# Minibinder substitutions against a Thomasclavelia tetratricopeptide repeat protein

The target is a tetratricopeptide repeat protein from Thomasclavelia.

Target sequence: MEVVNEMKSEKMCILCSSVKELIHVKDYKNAFEMVYEFMAQFPNNPEPHNLLGILLKIKGKHTLAMKHFRVAWVLDPTYKPANQNLSNCGSFYSNFKYAYDENDCPKEKKSEYRIVYDDRHIGHVEKIK

Starting binder: DDYLDFEKKKLEAGRKAVLKRAIRLVDKLAPDSPLGKTVKARIKSAEDSGSAPAVVSALAALIASMEKNGGDEDLAEEALDIVIDLKENFFDQ

Here is the predicted structure of the unmutated complex.
Amino acid sequence: MEVVNEMKSEKMCILCSSVKELIHVKDYKNAFEMVYEFMAQFPNNPEPHNLLGILLKIKGKHTLAMKHFRVAWVLDPTYKPANQNLSNCGSFYSNFKYAYDENDCPKEKKSEYRIVYDDRHIGHVEKIK
Amino acid sequence: DDYLDFEKKKLEAGRKAVLKRAIRLVDKLAPDSPLGKTVKARIKSAEDSGSAPAVVSALAALIASMEKNGGDEDLAEEALDIVIDLKENFFDQ
Repeated sequence: MEVVNEMKSEKMCILCSSVKELIHVKDYKNAFEMVYEFMAQFPNNPEPHNLLGILLKIKGKHTLAMKHFRVAWVLDPTYKPANQNLSNCGSFYSNFKYAYDENDCPKEKKSEYRIVYDDRHIGHVEKIK
Repeated sequence: DDYLDFEKKKLEAGRKAVLKRAIRLVDKLAPDSPLGKTVKARIKSAEDSGSAPAVVSALAALIASMEKNGGDEDLAEEALDIVIDLKENFFDQ
């Protein structure tokens, strides 16, 4: 059980980092091929669907991309990158920074706004950006 | 109590509808293929057990095969909608 989870986690880390690099060098053909291979091999893992969503978004297939992000969320509701990409890519002026893995996700998601206290202990809501 | 019976029947009807949509999709994409037959077998199992994770994984594999081979984008969107609706009708949301 633990050994199988560690092997799946390691393979998913390799997938995410490899696809991120392939996208960085604009090798989309190999990025798509790698994602499809892993999706077929690991049909219950959310990572291939999230990465395919990113690739489809880059290629201008917005509706299909959003649905792949949703499928990643369906497969694992705790998978933060898919949720973040759904939110960012669904907004009108989204920040085009894709979340490839959990390292691309904020640790404190409520930090989108924060309360800052001044010297008089008066709280001010600040938007992060 | 009639409200509870209505909710149970609504849930059961929704499950049957999404599984029926899945069968129709498989018949469009891969009616005679081993993968299509696998998806149909898992749909029958899900109907009997009330649990659909095997259907979700089999549909994901079919979608991957279709998209890799340059399949119809409208059918790909329909297949993804069915996966999402399976979550709504079988999985906790």

Every structure and binding effect described here is a computational prediction, not a measurement.

## Helices 3 and 4 and an outlying loop

The first mutant is K87→Y, in binder helix 4, where the lysine rests against target V74. Predicted binding worsens relative to the starting design, which serves as the baseline. Tyrosine still meets V74, but binder E77 loses its salt bridge to target K67, so a ring seems to add nothing useful here.

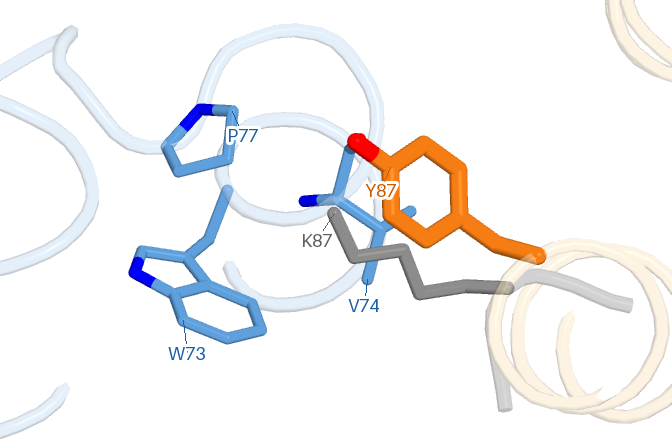
K87→Y beside target W73, V74 and P77, with the old side chain gray, the new one orange and target residues blue. Here and below, any dashes link polar atoms that lie close in one sampled model; the description keeps to bonds found in a majority of the models.

A30→D changes a binder loop residue that has no steady contact with the target. As a result, computed affinity is neither clearly gained nor lost, and the baseline stands. The aspartate also stays out of contact, which probably explains the indifference.

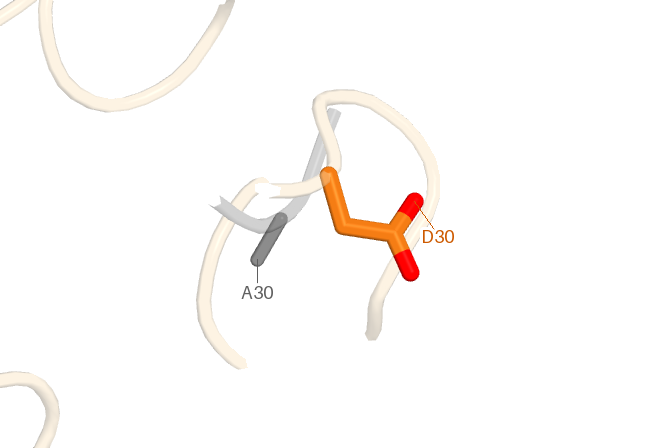
A30→D, with the old binder laid onto the new pose and no target residue near enough to draw.

E67→T + K68→Y alters neighbours in binder helix 3. Both original residues lean on target Y36, and E67 also hydrogen-bonds to target H68. With this pair, affinity is expected to decrease. Threonine only grazes target Y36 and L56, and the H68 bond is gone. The new tyrosine packs against target F32 and Y36, with a backbone hydrogen bond to Y36, while binder V56 reaches target L75. Losing the glutamate's reach may outweigh these gains, though either substitution could be responsible.

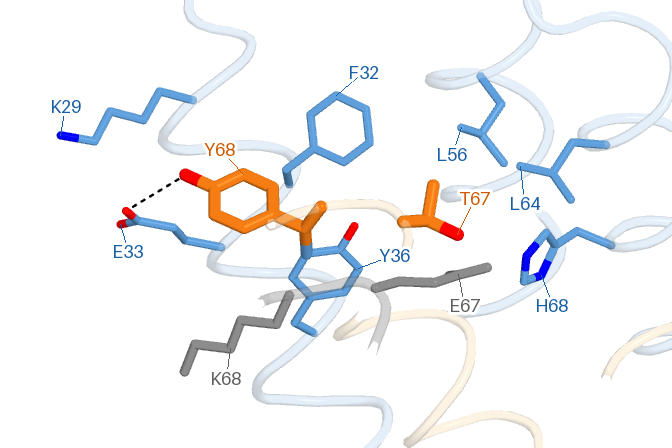
E67→T + K68→Y near target F32, Y36, L56 and H68.

## Helix 4 along target K67 to V74

L80→E replaces a leucine lying against target K67, H68 and V71. Modelled binding worsens sharply, and the mutant cannot be placed on the target with confidence. There are no reliable new contacts to read, but burying a charge where leucine covered nonpolar surface is a likely cost.

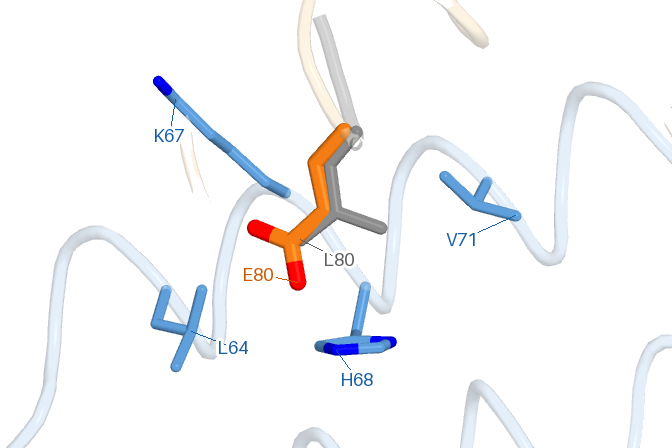
L80→E, laid onto the earlier design's pose, with target L64, K67, H68 and V71.

I84→V shortens a side chain that touches target R70 and V71. Predicted affinity is neither gained nor lost to any clear degree, and the baseline keeps isoleucine. Valine retains only R70, and the salt bridge from binder E77 to target K67 drops out. This position seems to have some latitude in size.

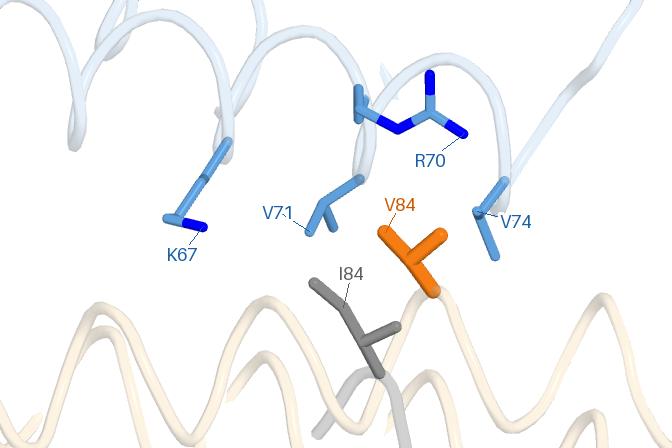
I84→V with target R70, V71 and V74.

K87→M puts an uncharged, flexible chain in place of the lysine on target V74. Affinity will probably decrease, according to the prediction. Methionine keeps V74 and binder A64 picks up target Y36, but binder L80 leaves target V71 and binder D81 no longer packs against target K67. Length and flexibility alone apparently do not substitute for lysine.

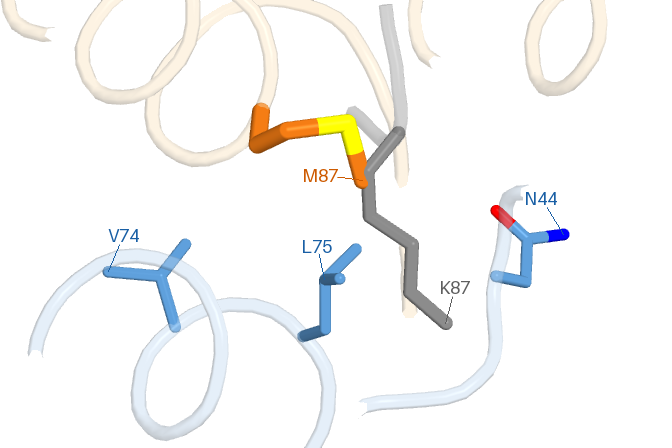
K87→M near target N44, V74 and L75, with the old binder laid onto the new pose.

L80→A trims the leucine that covers target K67, H68 and V71. Computed binding worsens. Alanine merely brushes K67 and V71, although binder E77 gains target L64. The drop is smaller than with glutamate, suggesting that lost nonpolar bulk carries one cost and added charge another.

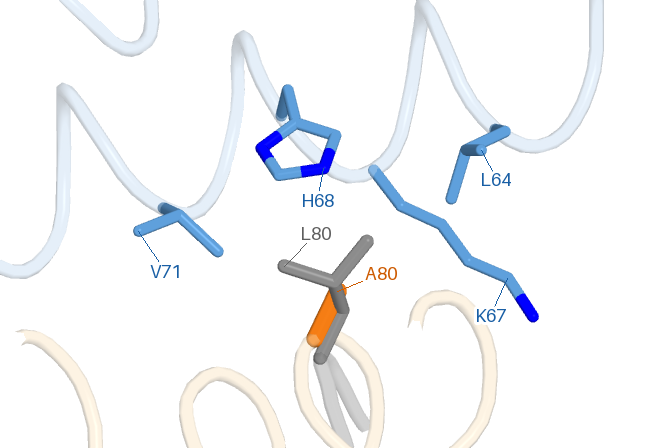
L80→A facing target K67, H68 and V71.

K87→I tries a branched side chain at the lysine's contact with target V74. As a result, modelled affinity is lost. V74 remains in contact, but binder L80 slips off target V71, and target K67 loses both the salt bridge from binder E77 and the packing from binder D81. All three uncharged replacements fare worse, so the lysine's charge may matter, though its own contacts do not show why.

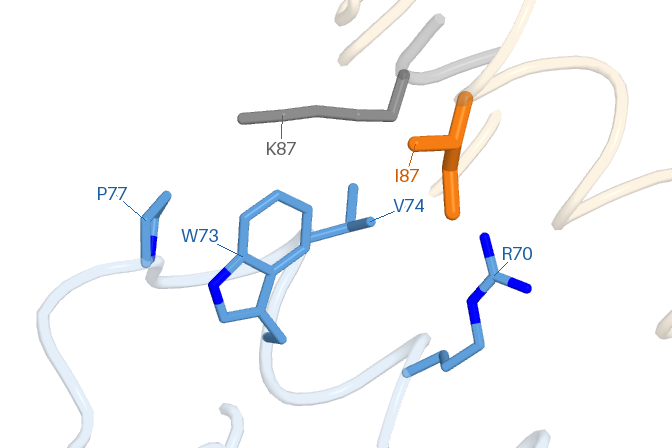
K87→I with target R70, W73, V74 and P77.

## Helix 3 near target P43, and helix 4 near target K61

A60→K lengthens a helix 3 alanine that only just reaches target M39, P43 and H49. Affinity is expected to decrease. Lysine packs against H49 and hydrogen-bonds to it and to the P43 backbone. Binder E67 gains a hydrogen bond to target Y36, and binder E77 touches target L64. However, binder S57 leaves P43, binder A64 leaves M39, and the E77 salt bridge to target K67 breaks. The new bonds probably fail to repay placing a charge in a largely nonpolar pocket.

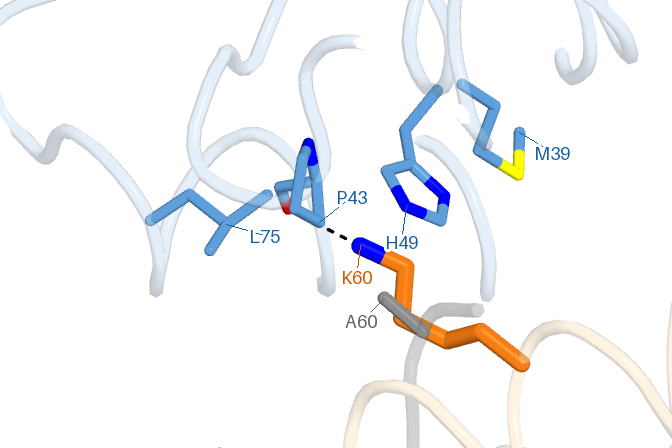
A60→K among target M39, P43, H49 and L75.

A61→I enlarges the next binder residue, which has no steady target contact. Predicted binding improves, and this mutant becomes the baseline. Isoleucine reaches target A40, plausibly covering nonpolar surface that alanine left open. The gain comes despite loss of the salt bridge between binder E77 and target K67, so that bridge appears dispensable.

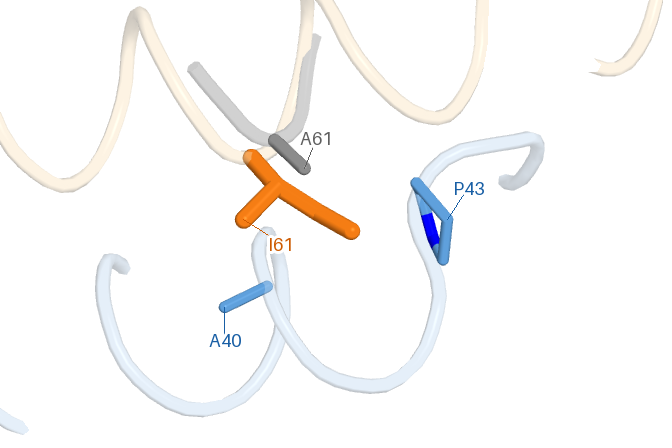
A61→I beside target A40 and P43.

E73→D + F91→N pairs a helix 4 glutamate, packed against and salt-bridged to target K61, with a loop phenylalanine that makes no steady contact. Computed affinity is gained, and both substitutions join the baseline. Aspartate keeps the K61 interactions, asparagine stays clear of the target, and binder E77 adds target L64. A shorter acid might seat the helix better, or a polar residue might suit the loop, but neither is tested alone.

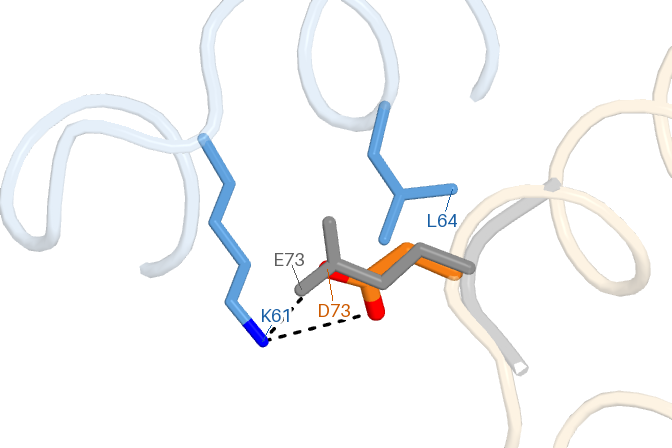
E73→D with target K61 and L64.

## The helix 3 pocket and the helix 4 face

A60→W + K68→Y places aromatics where the baseline's alanine touches target P43 and its lysine touches target Y36. The expectation is that affinity will decrease. Tryptophan spans target M39, P43, H49 and V71 and hydrogen-bonds to the P43 backbone, while tyrosine keeps Y36 and hydrogen-bonds to target E33. Binder A64 and E67 gain target Y36 and L64, respectively, but binder I63 and A64 come off M39, and binder S57 loses its hydrogen bond to target N44. The large ring may displace the helix, although K68→Y, now in its second unfavorable pair, could share the blame.

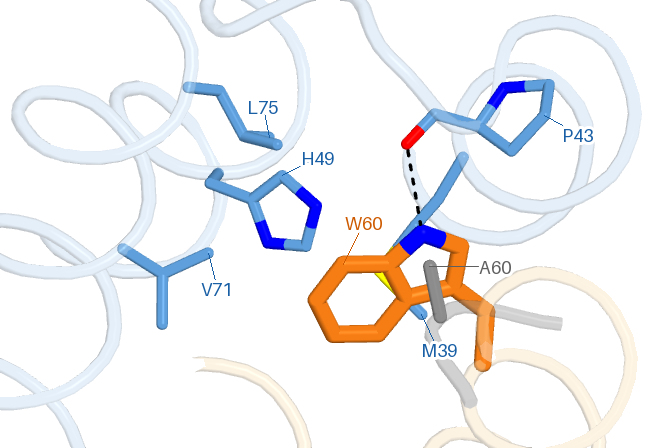
A60→W with target M39, P43, H49, V71 and L75.

E67→S + I84→L changes both binding helices. In the baseline, the glutamate packs against target Y36 and H68 and hydrogen-bonds to H68, while the isoleucine covers target R70, V71 and V74. Modelled binding worsens greatly. Leucine keeps the same partners, but serine retains only Y36. Binder S57 and I63 lose their links to target N44 and M39, though binder E77 regains its bridge to target K67. Loss of the H68 bond, shared with the threonine mutant, is the likelier cause, but the pair cannot establish this.

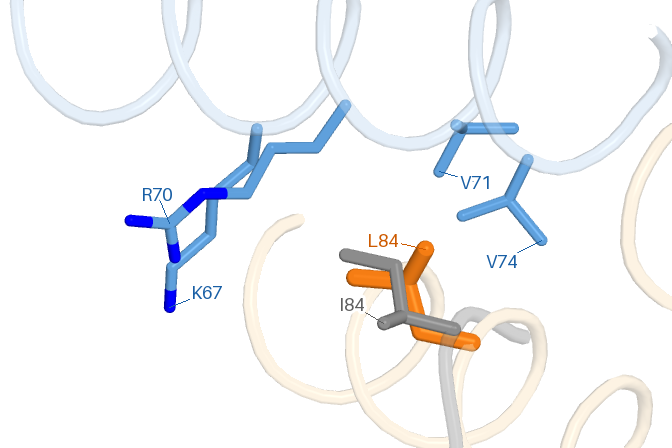
I84→L with target R70, V71 and V74.

A60→I branches the alanine that sits on target P43. As a result, predicted affinity is gained, and the substitution enters the baseline. Isoleucine packs against target M39, P43, H49 and L75 with no contacts lost elsewhere. It appears to fill the pocket without lysine's charge or tryptophan's bulk.

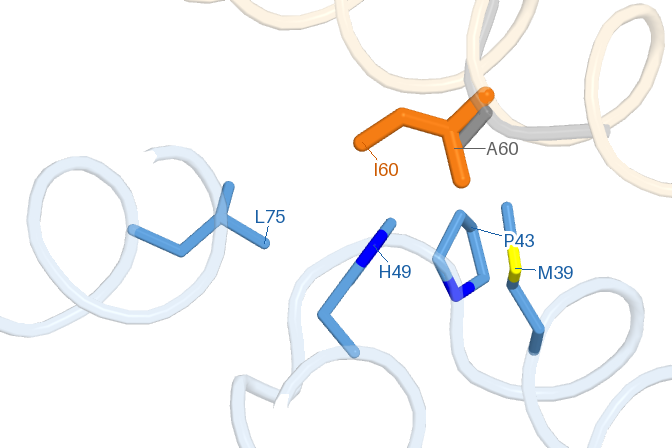
A60→I among target M39, P43, H49 and L75.

D73→N + E77→K removes two acids from binder helix 4. The aspartate is salt-bridged to target K61, and the glutamate lies along target T63, L64 and K67. Affinity is expected to stay roughly put, so the baseline is unchanged. Asparagine loses the bridge and barely reaches K61 and L64, while the new lysine keeps the glutamate's packing partners. Charge pairing here seems to count for little, unless the two effects cancel.

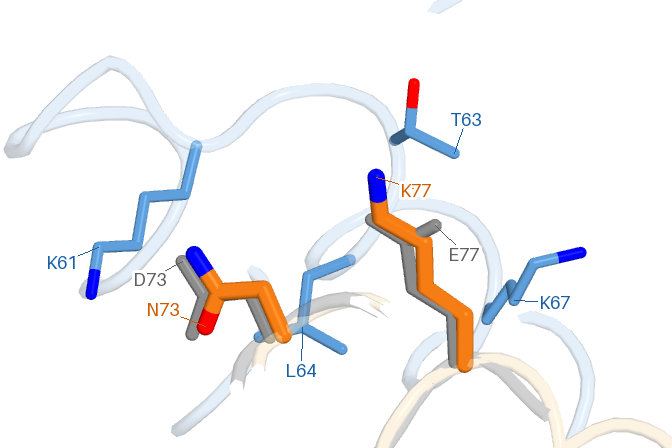
D73→N + E77→K with target K61, T63, L64 and K67.

I84→F sets a ring where isoleucine meets target R70, V71 and V74. Computed binding holds, and the baseline keeps isoleucine. Phenylalanine trades V71 for target W73, apparently an even exchange. Together with valine, it suggests a site that accepts nonpolar side chains of varied size.

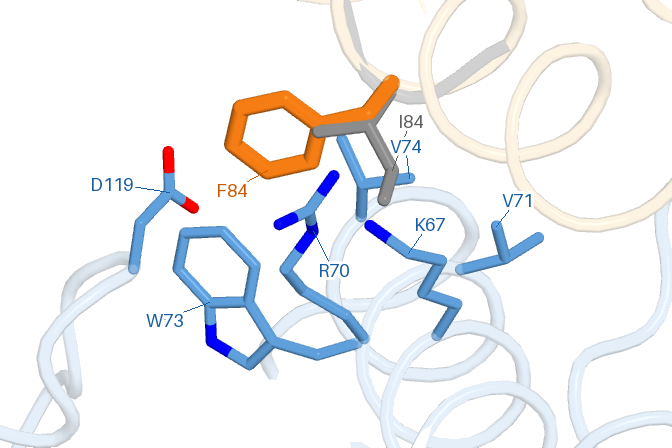
I84→F with target R70, V71, W73 and V74.

## Helix 3 along target Y36 to N44

S57→A + N69→Q changes a serine that touches target P43 and hydrogen-bonds to target N44, along with an asparagine that has no steady contact. Modelled affinity is neither appreciably gained nor lost, and neither substitution is kept. Alanine retains P43 without the bond, and glutamine remains out of contact. The N44 bond therefore looks optional.

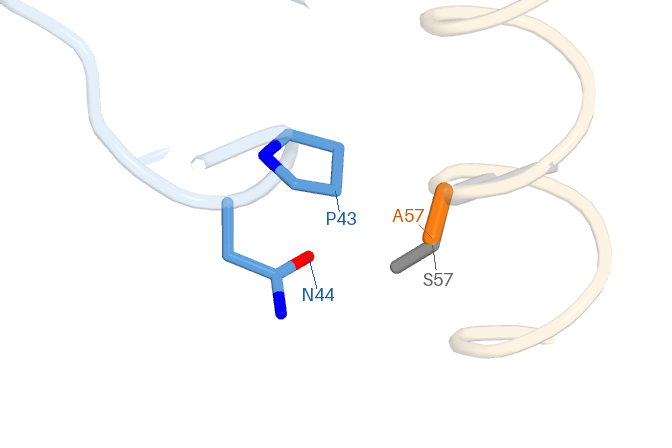
S57→A beside target P43 and N44.

A64→R extends an alanine that rests on target M39. Predicted affinity stays about where it is, as does the baseline. Arginine lies across target Y36, M39 and A40 and hydrogen-bonds to the Y36 backbone, but binder I61 loses target P43 and binder I63 loses M39. The gains and losses plausibly offset each other.

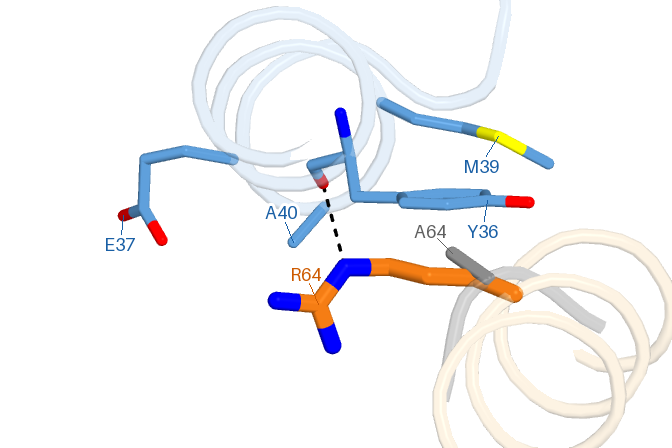
A64→R with target Y36, E37, M39 and A40.

I60→F enlarges the isoleucine nestled among target M39, P43, H49 and L75. Binding is predicted to worsen. Phenylalanine keeps those partners and adds target V71, while binder A64 and E67 gain target Y36 and L64. Yet binder I61 loses target A40 and P43, and binder S57 loses its bond to target N44. The ring probably overfills the pocket and pushes its neighbours away.

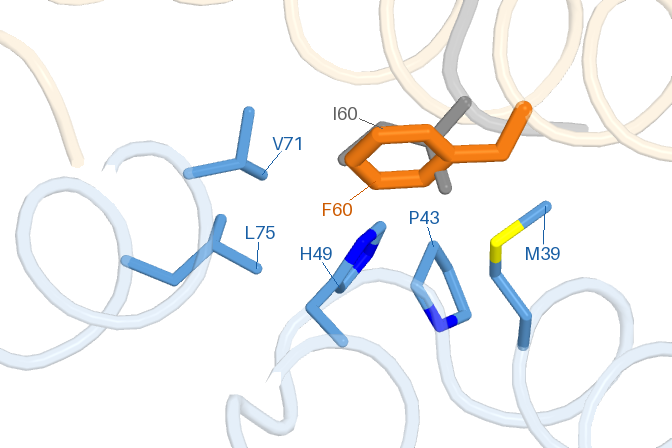
I60→F with target M39, P43, H49, V71 and L75.

## What the target favors

The best design carries A60→I + A61→I + E73→D + F91→N. Its predicted binding is far better than the starting design's, and its interface is modelled with confidence.

Final binder: DDYLDFEKKKLEAGRKAVLKRAIRLVDKLAPDSPLGKTVKARIKSAEDSGSAPAVVSALIILIASMEKNGGDDDLAEEALDIVIDLKENFNDQ

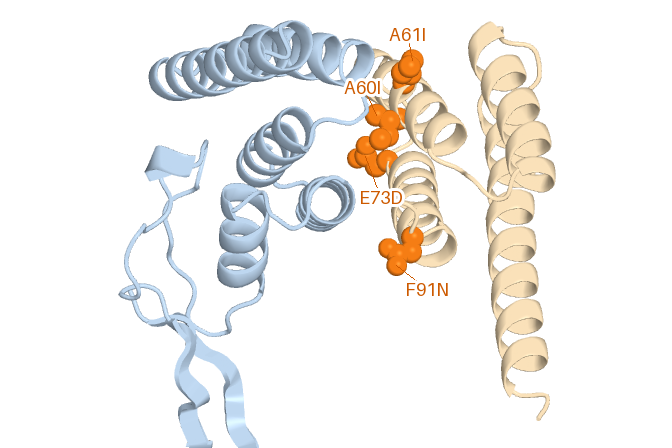
The final complex, with the target pale blue, the binder pale orange and side chains that differ from the start as orange spheres.

On binder helix 3, the predictions favor medium-sized nonpolar side chains: I60 in the pocket of target M39, P43, H49 and L75, and I61 over target A40 and P43. Lysine and aromatic rings at position 60 are best avoided, even though they add contacts. Binder E67, bonded to target Y36 and H68, and binder K68, salt-bridged to target E33, look worth keeping, although both were changed only in pairs.

On helix 4, the predictions favor leucine at 80, against target K67, H68 and V71, where shrinking the side chain is costly and an acid is much more so. They also prefer lysine at 87, beside target V74, to every uncharged replacement tried. Binder position 84 accepts valine, isoleucine or phenylalanine, and positions 57 and 64 are tolerant too. Binder D73 and N91 are favored as a pair, but the salt bridges from positions 73 and 77 appear less important than nonpolar packing that leaves neighbouring contacts intact.